# A nanobody against isopentenyl-diphosphate Delta-isomerase, swap by swap

Let's begin with the surface our binder covers. On isopentenyl-diphosphate Delta-isomerase from *Dictyostelium discoideum*, it consists of a hydrophobic loop and neighbouring helices that carry both acidic and basic side chains. The binder is a nanobody of 113 residues.

Here is the target: MATKSNEENIAEFKGHNEIQIELMKEECIVVDNDDKPIRPGSKKETHLMVNINNGLLHRAFSIFLFNGEGKLLLQQRALEKITFPGYWTNTVCSHPLWIVGSELVEENAQGVKIAAKRKLNHELGVPLDQVNIDDFTFMTKIHYKSESKEDPQWGEHEIDHILIMQKDGITINAEPNEVMDYKYVSQEELDQLFKDEDEGKVKVTPWFRLIALNHLKPWWNNLNNLKPLVEPTNTIHRY

And here is the starting design: EVQLVESGGGVVQPGGSLRLSCVASRIIVSDDIMAWYRQTPGNQRDWLATIDFFDIKAYADSVKGRFTVSRDNAKNTVYLQMNSLRPEDTALYYCRDIDFRYWGQGTLVTVSS

The predicted pose of the binder on its target:
């Protein structure tokens, strides 16, 4: 990858990995408080706390992938990541891109499902032919804000679209610049993970902890019949 | 490894046309989301056009109506047809996958007045 860029040593990026700096140029979908698209905004712009504190909000998605045994796939974010490096989190957390026209499609959450398929491939190396966008179930929207403790000029402020998929036999070949580890956990193992976090042994992303504490168990207990738990697209849980 | 090789650049007069090609190896461009960017010295790379899994295309305002992205699956190639070229289109042009996993060397376009 070519590493030369005029932005390479911008003060906000000092000490960060060049691949991660380049990814900060991608165009997120800036939304209003009701998840209505407004304009593009770079990943840098949407993740700087100075802008977040002035109300800047973007569309995101979170994947919760379960295997056939009902275990949840977690990832550990790579140390290279600008926000929340080294933290354990749900399967994938990312965002649709303004410059990808199909990722703007809101009907049946199609845009975030397309972006989810793309990011499973990007972050976890899941072959594109193993995932159909119809394998995802859209559950609800979560609005949250959080500052990254490792570098508090960065944070997250998102309308997070929650997607669930249960699938066996996926191939994982994680991208080391994005993911440093992964594992499948049972509900009991997830409870232990949060206990380990309480004891300072591991770090867990605040959005994953928030979703797990407030939303995840009913979904997890009903993987074979999620449809009655799906909420209308205008429902947003504010945190 | 995966390679993206851009070609078709050159020198052209204002109002002229060029067709850029991006040939991929070890990935299938029809299964990926591909984009064109350009860069002038001292500036950030500018997004120009995207073609997605479904052949849905998007363009930056600065090139809309003048540039067209397409692909030829049999040749594993993405194209950028550039019409009505202007001196400000002078740049190094890159094709890339949208997640910045793969990188070509670029092809230089010079629009001389």
């Amino acid at each position: 990858m070519a590493t030369k860029s005029n932005e390479e040593n911008i003060a906000e990026f000092k000490g960060h990995n060049e691949i991660q700096i380049e990814l900060m140029k991608e165009e997120c979908i800036v939304v209003d408080n009701d998840d209505k698209p407004i304009r593009p905004g770079s990943k840098k712009e949407t993740h700087l706390m100075v802008n977040i504190n002035n109300g800047l909000l973007h569309r995101a998605f979170s994947i919760f992938l379960f295997n056939g045994e009902g275990k949840l796939l977690l990832q550990q974010r790579a140390l290279e990541k600008i926000t929340f490096p080294g933290y354990w989190t749900n399967t994938v957390c990312s965002h649709p891109l303004w410059i990808v026209g199909s990722e703007l499609v809101e009907e049946n959450a199609q845009g975030v499902k397309i972006a989810a398929k793309r990011k499973l491939n990007h972050e976890l190396g899941v072959p594109l032919d193993q995932v159909n966008i119809d394998d995802f179930t859209f559950m609800t929207k979560i609005h949250y804000k959080s500052e990254s403790k490792e570098d508090p000029q960065w944070g997250e402020h998102e309308i997070d679209h929650i997607l669930i998929m249960q699938k066996d036999g996926i191939t994982i070949n994680a991208e080391p610049n994005e993911v440093m580890d992964y594992k499948y956990v049972s509900q009991e193992e997830l409870d232990q993970l949060f206990k380990d976090e309480d004891e300072g042994k591991v770090k867990v992303t605040p959005w994953f902890r928030l979703i797990a504490l407030n939303h995840l168990k009913p979904w997890w207990n009903n993987l074979n019949n999620l449809k009655p738990l799906v909420e209308p697209t205008n429902t947003i849980h504010r945190y | 490894e995966v390679q993206l090789v851009e070609s078709g650049g050159g020198v052209v007069q204002p109002g002229g046309s060029l067709r850029l090609s991006c040939v991929a190896s070890r990935i299938i461009v029809s299964d990926d989301i591909m984009a064109w960017y350009r860069q002038t010295p001292g500036n950030q790379r500018d997004w120009l056009a995207t073609i997605d899994f479904f052949d849905i295309k998007a363009y930056a305002d600065s090139v809309k109506g003048r540039f067209t992205v397409s692909r030829d699956n049999a040749k594993n190639t993405v194209y950028l047809q550039m019409n009505s070229l202007r001196p400000e289109d002078t740049a190094l042009y890159y094709c890339r996958d949208i997640d910045f996993r793969y990188w070509g060397q670029g092809t230089l376009v010079t629009v001389s007045s």

Numbering runs sequentially along each chain, without an antibody scheme. Every structure and outcome here is a computed view of the interface, with no laboratory measurement behind it.

At the outset, the binder's CDR2 lies along target residues Ile99 to Ser102. Its CDR3 reaches the target's Glu22 and the helix bearing Arg118, Lys119 and His122. A script picks each swap and applies it to the best design so far, which we'll call the baseline.

## Methionine in place of Ala58

In this run, methionine in place of Ala58 appears to boost predicted binding. The alanine, in CDR2, only grazes the target's Ile99, whereas methionine rests against both Ile99 and Gly101. A longer, flexible, nonpolar side chain probably covers surface that a methyl group cannot reach. We carry Met58 forward.

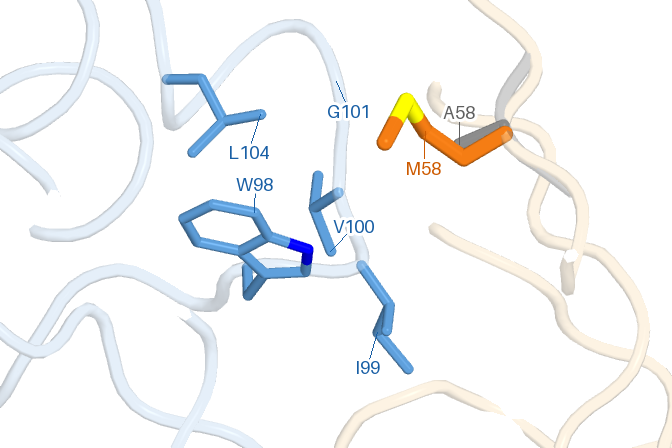
Methionine in place of Ala58, with the old side chain gray, the new one orange, and target residues Trp98 to Gly101 and Leu104 blue. In every panel, a dashed line is a polar contact in that particular model; a bond that most other predictions lack is treated as absent in the text.

## Tyrosine in place of Phe53

For tyrosine in place of Phe53, the prediction is a neutral change. Either ring at this CDR2 position leans on the target's Ile114, and the added hydroxyl seems to find no partner. The baseline keeps phenylalanine.

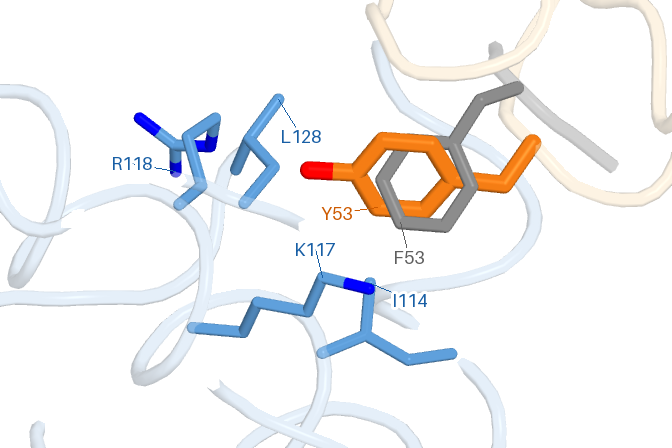
Tyrosine in place of Phe53, with the target's Ile114, Lys117, Arg118 and Leu128.

## Serine in place of Thr50

Against the baseline, serine in place of Thr50 is predicted to make a poorer binder. This CDR2 threonine hydrogen-bonds to the backbone of the target's Ile99 and also nestles against Ile99 and Val100. Serine keeps the bond but loses the packing.

Other contacts shift too: the binder's Trp47 and Met58 pick up the target's Trp98, while the binder's Ile98 leaves Val100. The likely lesson is that threonine's methyl group helps seat the target loop. Thr50 stays.

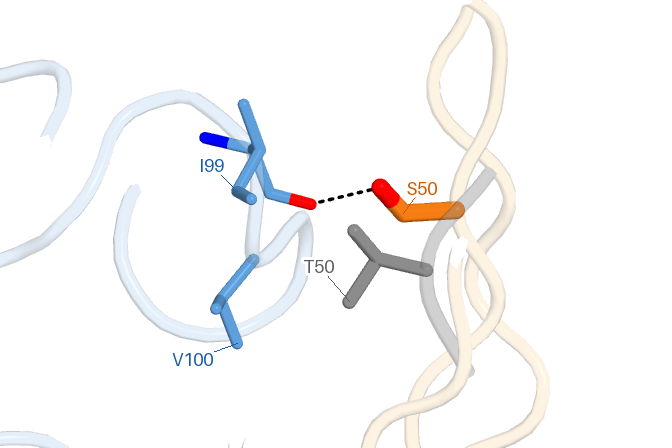
Serine in place of Thr50, with the target's Ile99 and Val100.

## Tyrosine in place of Asp32

With tyrosine in place of Asp32, computed affinity for the target goes up. The aspartate, in CDR1, makes no lasting contact. Tyrosine just brushes the target's Asn121, and next door the binder's Ile33 gains packing against the target's Arg118. The benefit may be indirect, since such a light touch hardly explains it. Tyr32 joins Met58 in the baseline.

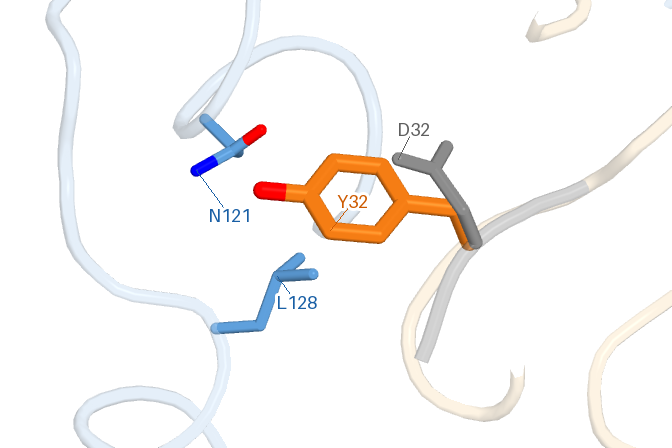
Tyrosine in place of Asp32, with the target's Asn121 and Leu128.

## Asparagine in place of Asp99

Asparagine in place of the binder's Asp99 greatly weakens modelled binding. This CDR3 aspartate forms salt bridges with the target's Arg118 and Lys119, although it also sits near the target's negative Glu26. Asparagine still lies against Arg118 and His122, and it hydrogen-bonds to Arg118, but the salt bridges go, and the binder's Ile98 loses touch with that arginine.

Because the shape hardly changes, we can infer that the charge is worth much more than any relief from repulsion by Glu26. We keep Asp99.

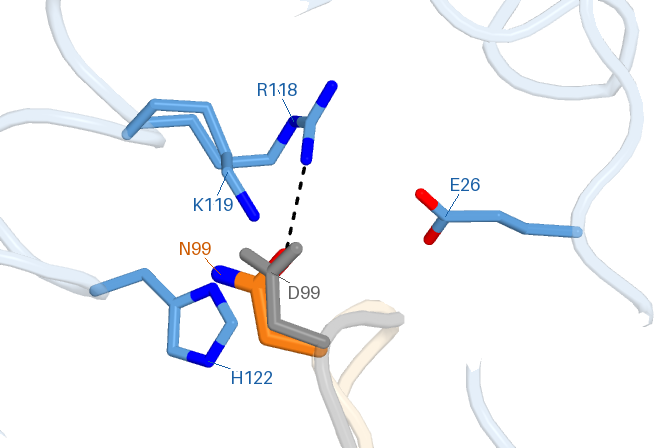
Asparagine in place of Asp99, with the target's Glu26, Arg118, Lys119 and His122.

## Tyrosine in place of Asp52

In this step, tyrosine in place of Asp52 appears to compromise predicted binding severely. The aspartate, in CDR2, hydrogen-bonds to both the backbone and the side chain of the target's Ser102. With tyrosine, the binder cannot be placed reliably, so we have no new contacts to read. Plausibly, a large ring cannot reproduce that close polar fit. The swap is dropped.

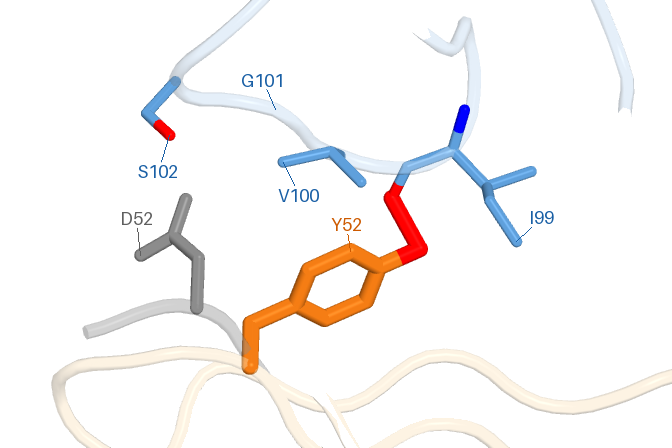
Tyrosine in place of Asp52, with the target's Ile99 to Ser102.

## Glycine in place of Thr50

The computed verdict on glycine in place of Thr50 is a setback. Without a side chain, this position loses both its hydrogen bond and its packing at the target's Ile99 and Val100. The binder's Asp52 also releases the backbone of the target's Ser102, and its Ile56 leaves Gly101 and Ser102.

This suggests that threonine supports the surrounding stretch of CDR2. A new contact from framework Gln44 to the target's Lys25 evidently doesn't compensate, and Thr50 remains.

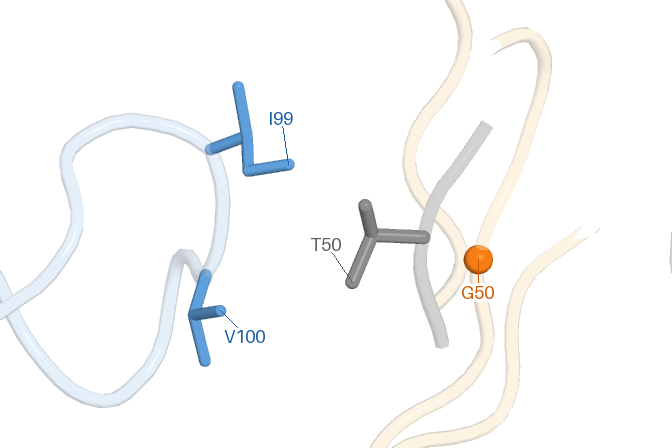
Glycine in place of Thr50, with the target's Ile99 and Val100.

## Glutamate in place of Asp31

Compared with the baseline, glutamate in place of Asp31 is expected to leave binding about the same. Both acids skim the target's Leu128 from CDR1, so the extra length seems to buy nothing at this edge of the interface. We stay with aspartate.

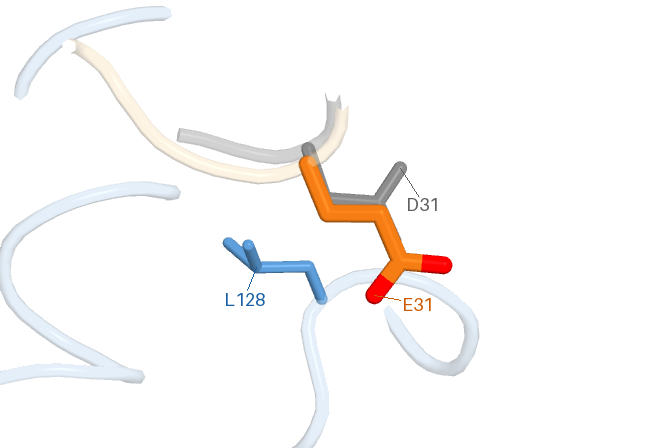
Glutamate in place of Asp31, with the target's Leu128.

## Valine in place of Ile56

With valine in place of Ile56, predicted affinity holds steady. Isoleucine, in CDR2, covers the target's Gly101 and Ser102, while the shorter valine reaches only Gly101. Meanwhile, the binder's Asp52 gains contact with the target's Val100, and its Phe53 with Arg118. Those gains may offset the loss, or the lost contact may matter little. The baseline retains Ile56.

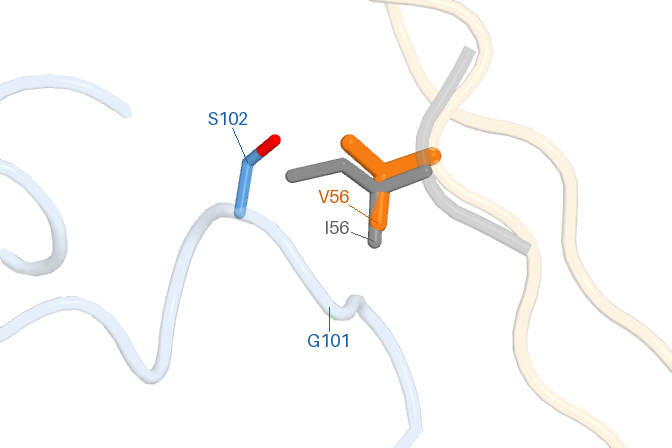
Valine in place of Ile56, with the target's Gly101 and Ser102.

## Glycine in place of Asp52

Glycine in place of the binder's Asp52 sharply weakens computed binding. Glycine has no side chain to bond with the target's Ser102, and the prediction settles on no trustworthy arrangement of the complex. So bulk alone is unlikely to explain the tyrosine result, since removing the side chain is also very costly. Asp52 stays.

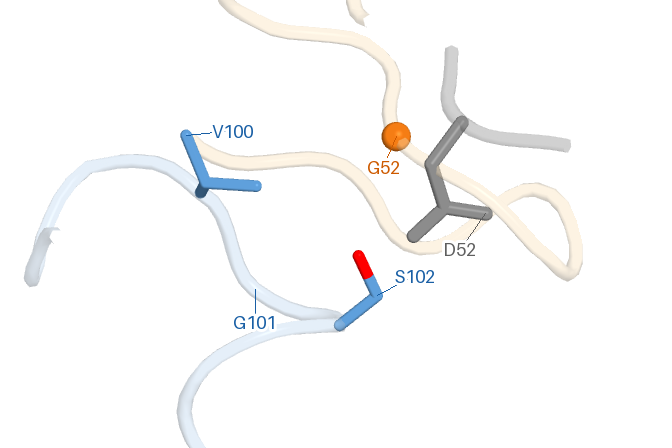
Glycine in place of Asp52, with the target's Val100, Gly101 and Ser102.

## Asparagine in place of Asp52

By the prediction, asparagine in place of Asp52 appears to compromise binding badly. It keeps the hydrogen bond to the side chain of the target's Ser102 but loses the one to its backbone. The binder's Ile56 slips off Gly101 and Ser102, and its Met58 trades the target's Gly101 for Trp98.

Aspartate accepts hydrogen bonds through both oxygens, whereas asparagine turns one into a donor group and gives up the charge. That difference may be enough to unsettle CDR2. The baseline is unchanged.

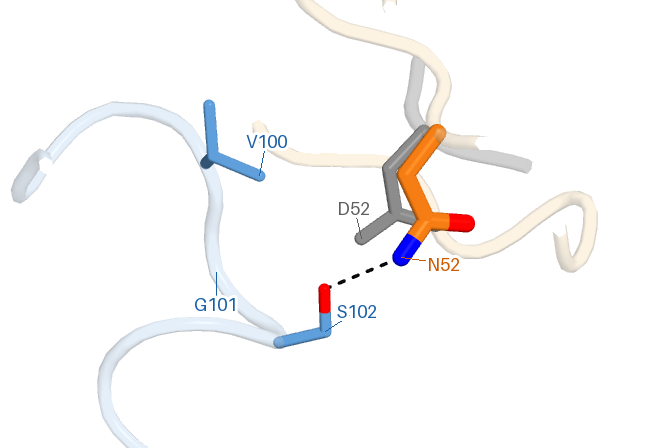
Asparagine in place of Asp52, with the target's Val100, Gly101 and Ser102.

## Tryptophan in place of Asp52

For tryptophan in place of Asp52, the modelled result is a large setback. Where aspartate held the target's Ser102, we now have no dependable structure to inspect. Taken with tyrosine, glycine and asparagine, this points to a need for a compact carboxylate. We discard the swap.

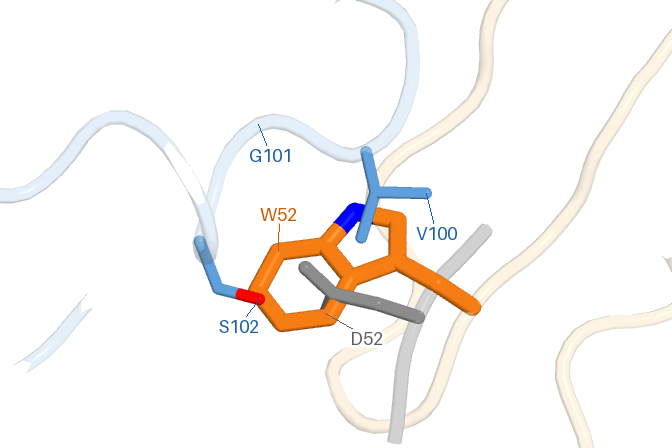
Tryptophan in place of Asp52, with the target's Val100, Gly101 and Ser102.

## Leucine in place of Ile98

Against the baseline, leucine in place of Ile98 is predicted to give a far poorer binder. Yet both side chains, in CDR3, touch the same target residues: Leu97, Ile99, Val100 and Arg118. The contacts don't explain this result. Moving the branch point might alter the snugness of the fit or the shape of CDR3, but that is conjecture. Ile98 is kept.

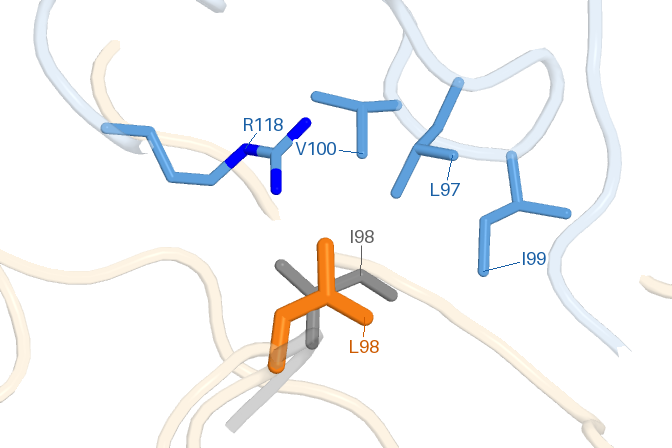
Leucine in place of Ile98, with the target's Leu97, Ile99, Val100 and Arg118.

## Serine in place of Asp99

With serine in place of Asp99, expected affinity goes down steeply. Serine retains only the contact with the target's His122. The salt bridges to Arg118 and Lys119 vanish, and the binder's Ile33 also comes away from Arg118. As with asparagine, the binder's Phe100 gains the target's Leu23, which apparently cannot make up for the missing charge. Asp99 remains.

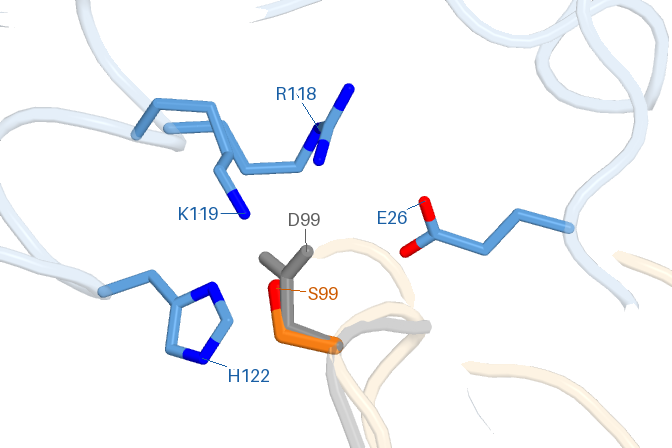
Serine in place of Asp99, with the target's Glu26, Arg118, Lys119 and His122.

## What this target wants from a binder

The best design overall carries methionine in place of Ala58 and tyrosine in place of Asp32. It is predicted to bind far better than the starting design, and its interface is modelled with confidence.

Here is its sequence: EVQLVESGGGVVQPGGSLRLSCVASRIIVSDYIMAWYRQTPGNQRDWLATIDFFDIKMYADSVKGRFTVSRDNAKNTVYLQMNSLRPEDTALYYCRDIDFRYWGQGTLVTVSS

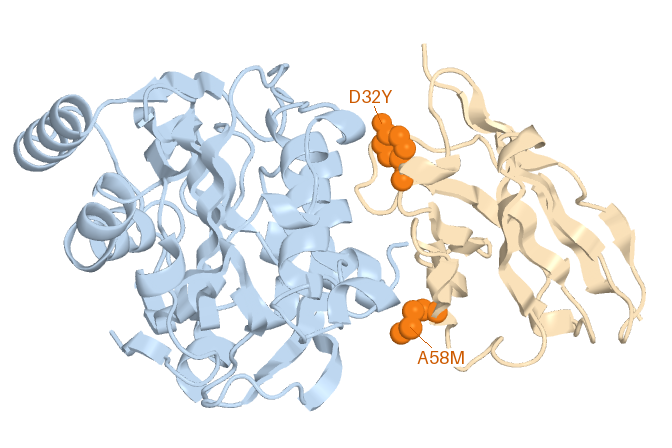
The whole final complex, with the target pale blue, the binder pale orange, and the changed side chains, Tyr32 and Met58, as orange spheres.

So what do the predictions favor? First, they favor aspartate at binder position 52, hydrogen-bonding to the target's Ser102, and at 99, pairing with the target's Arg118 and Lys119. Around the target's hydrophobic loop, they favor a binder with threonine at 50, isoleucine at 98 and methionine's nonpolar reach at 58. Tyrosine is preferred to aspartate at 32, for less certain reasons.

Binder positions 31, 53 and 56 tolerate the conservative swaps we tried, without gain. What the predictions warn against is neutralizing Asp52 or Asp99, trimming Thr50, or assuming that leucine can stand in for Ile98 because it touches the same neighbours.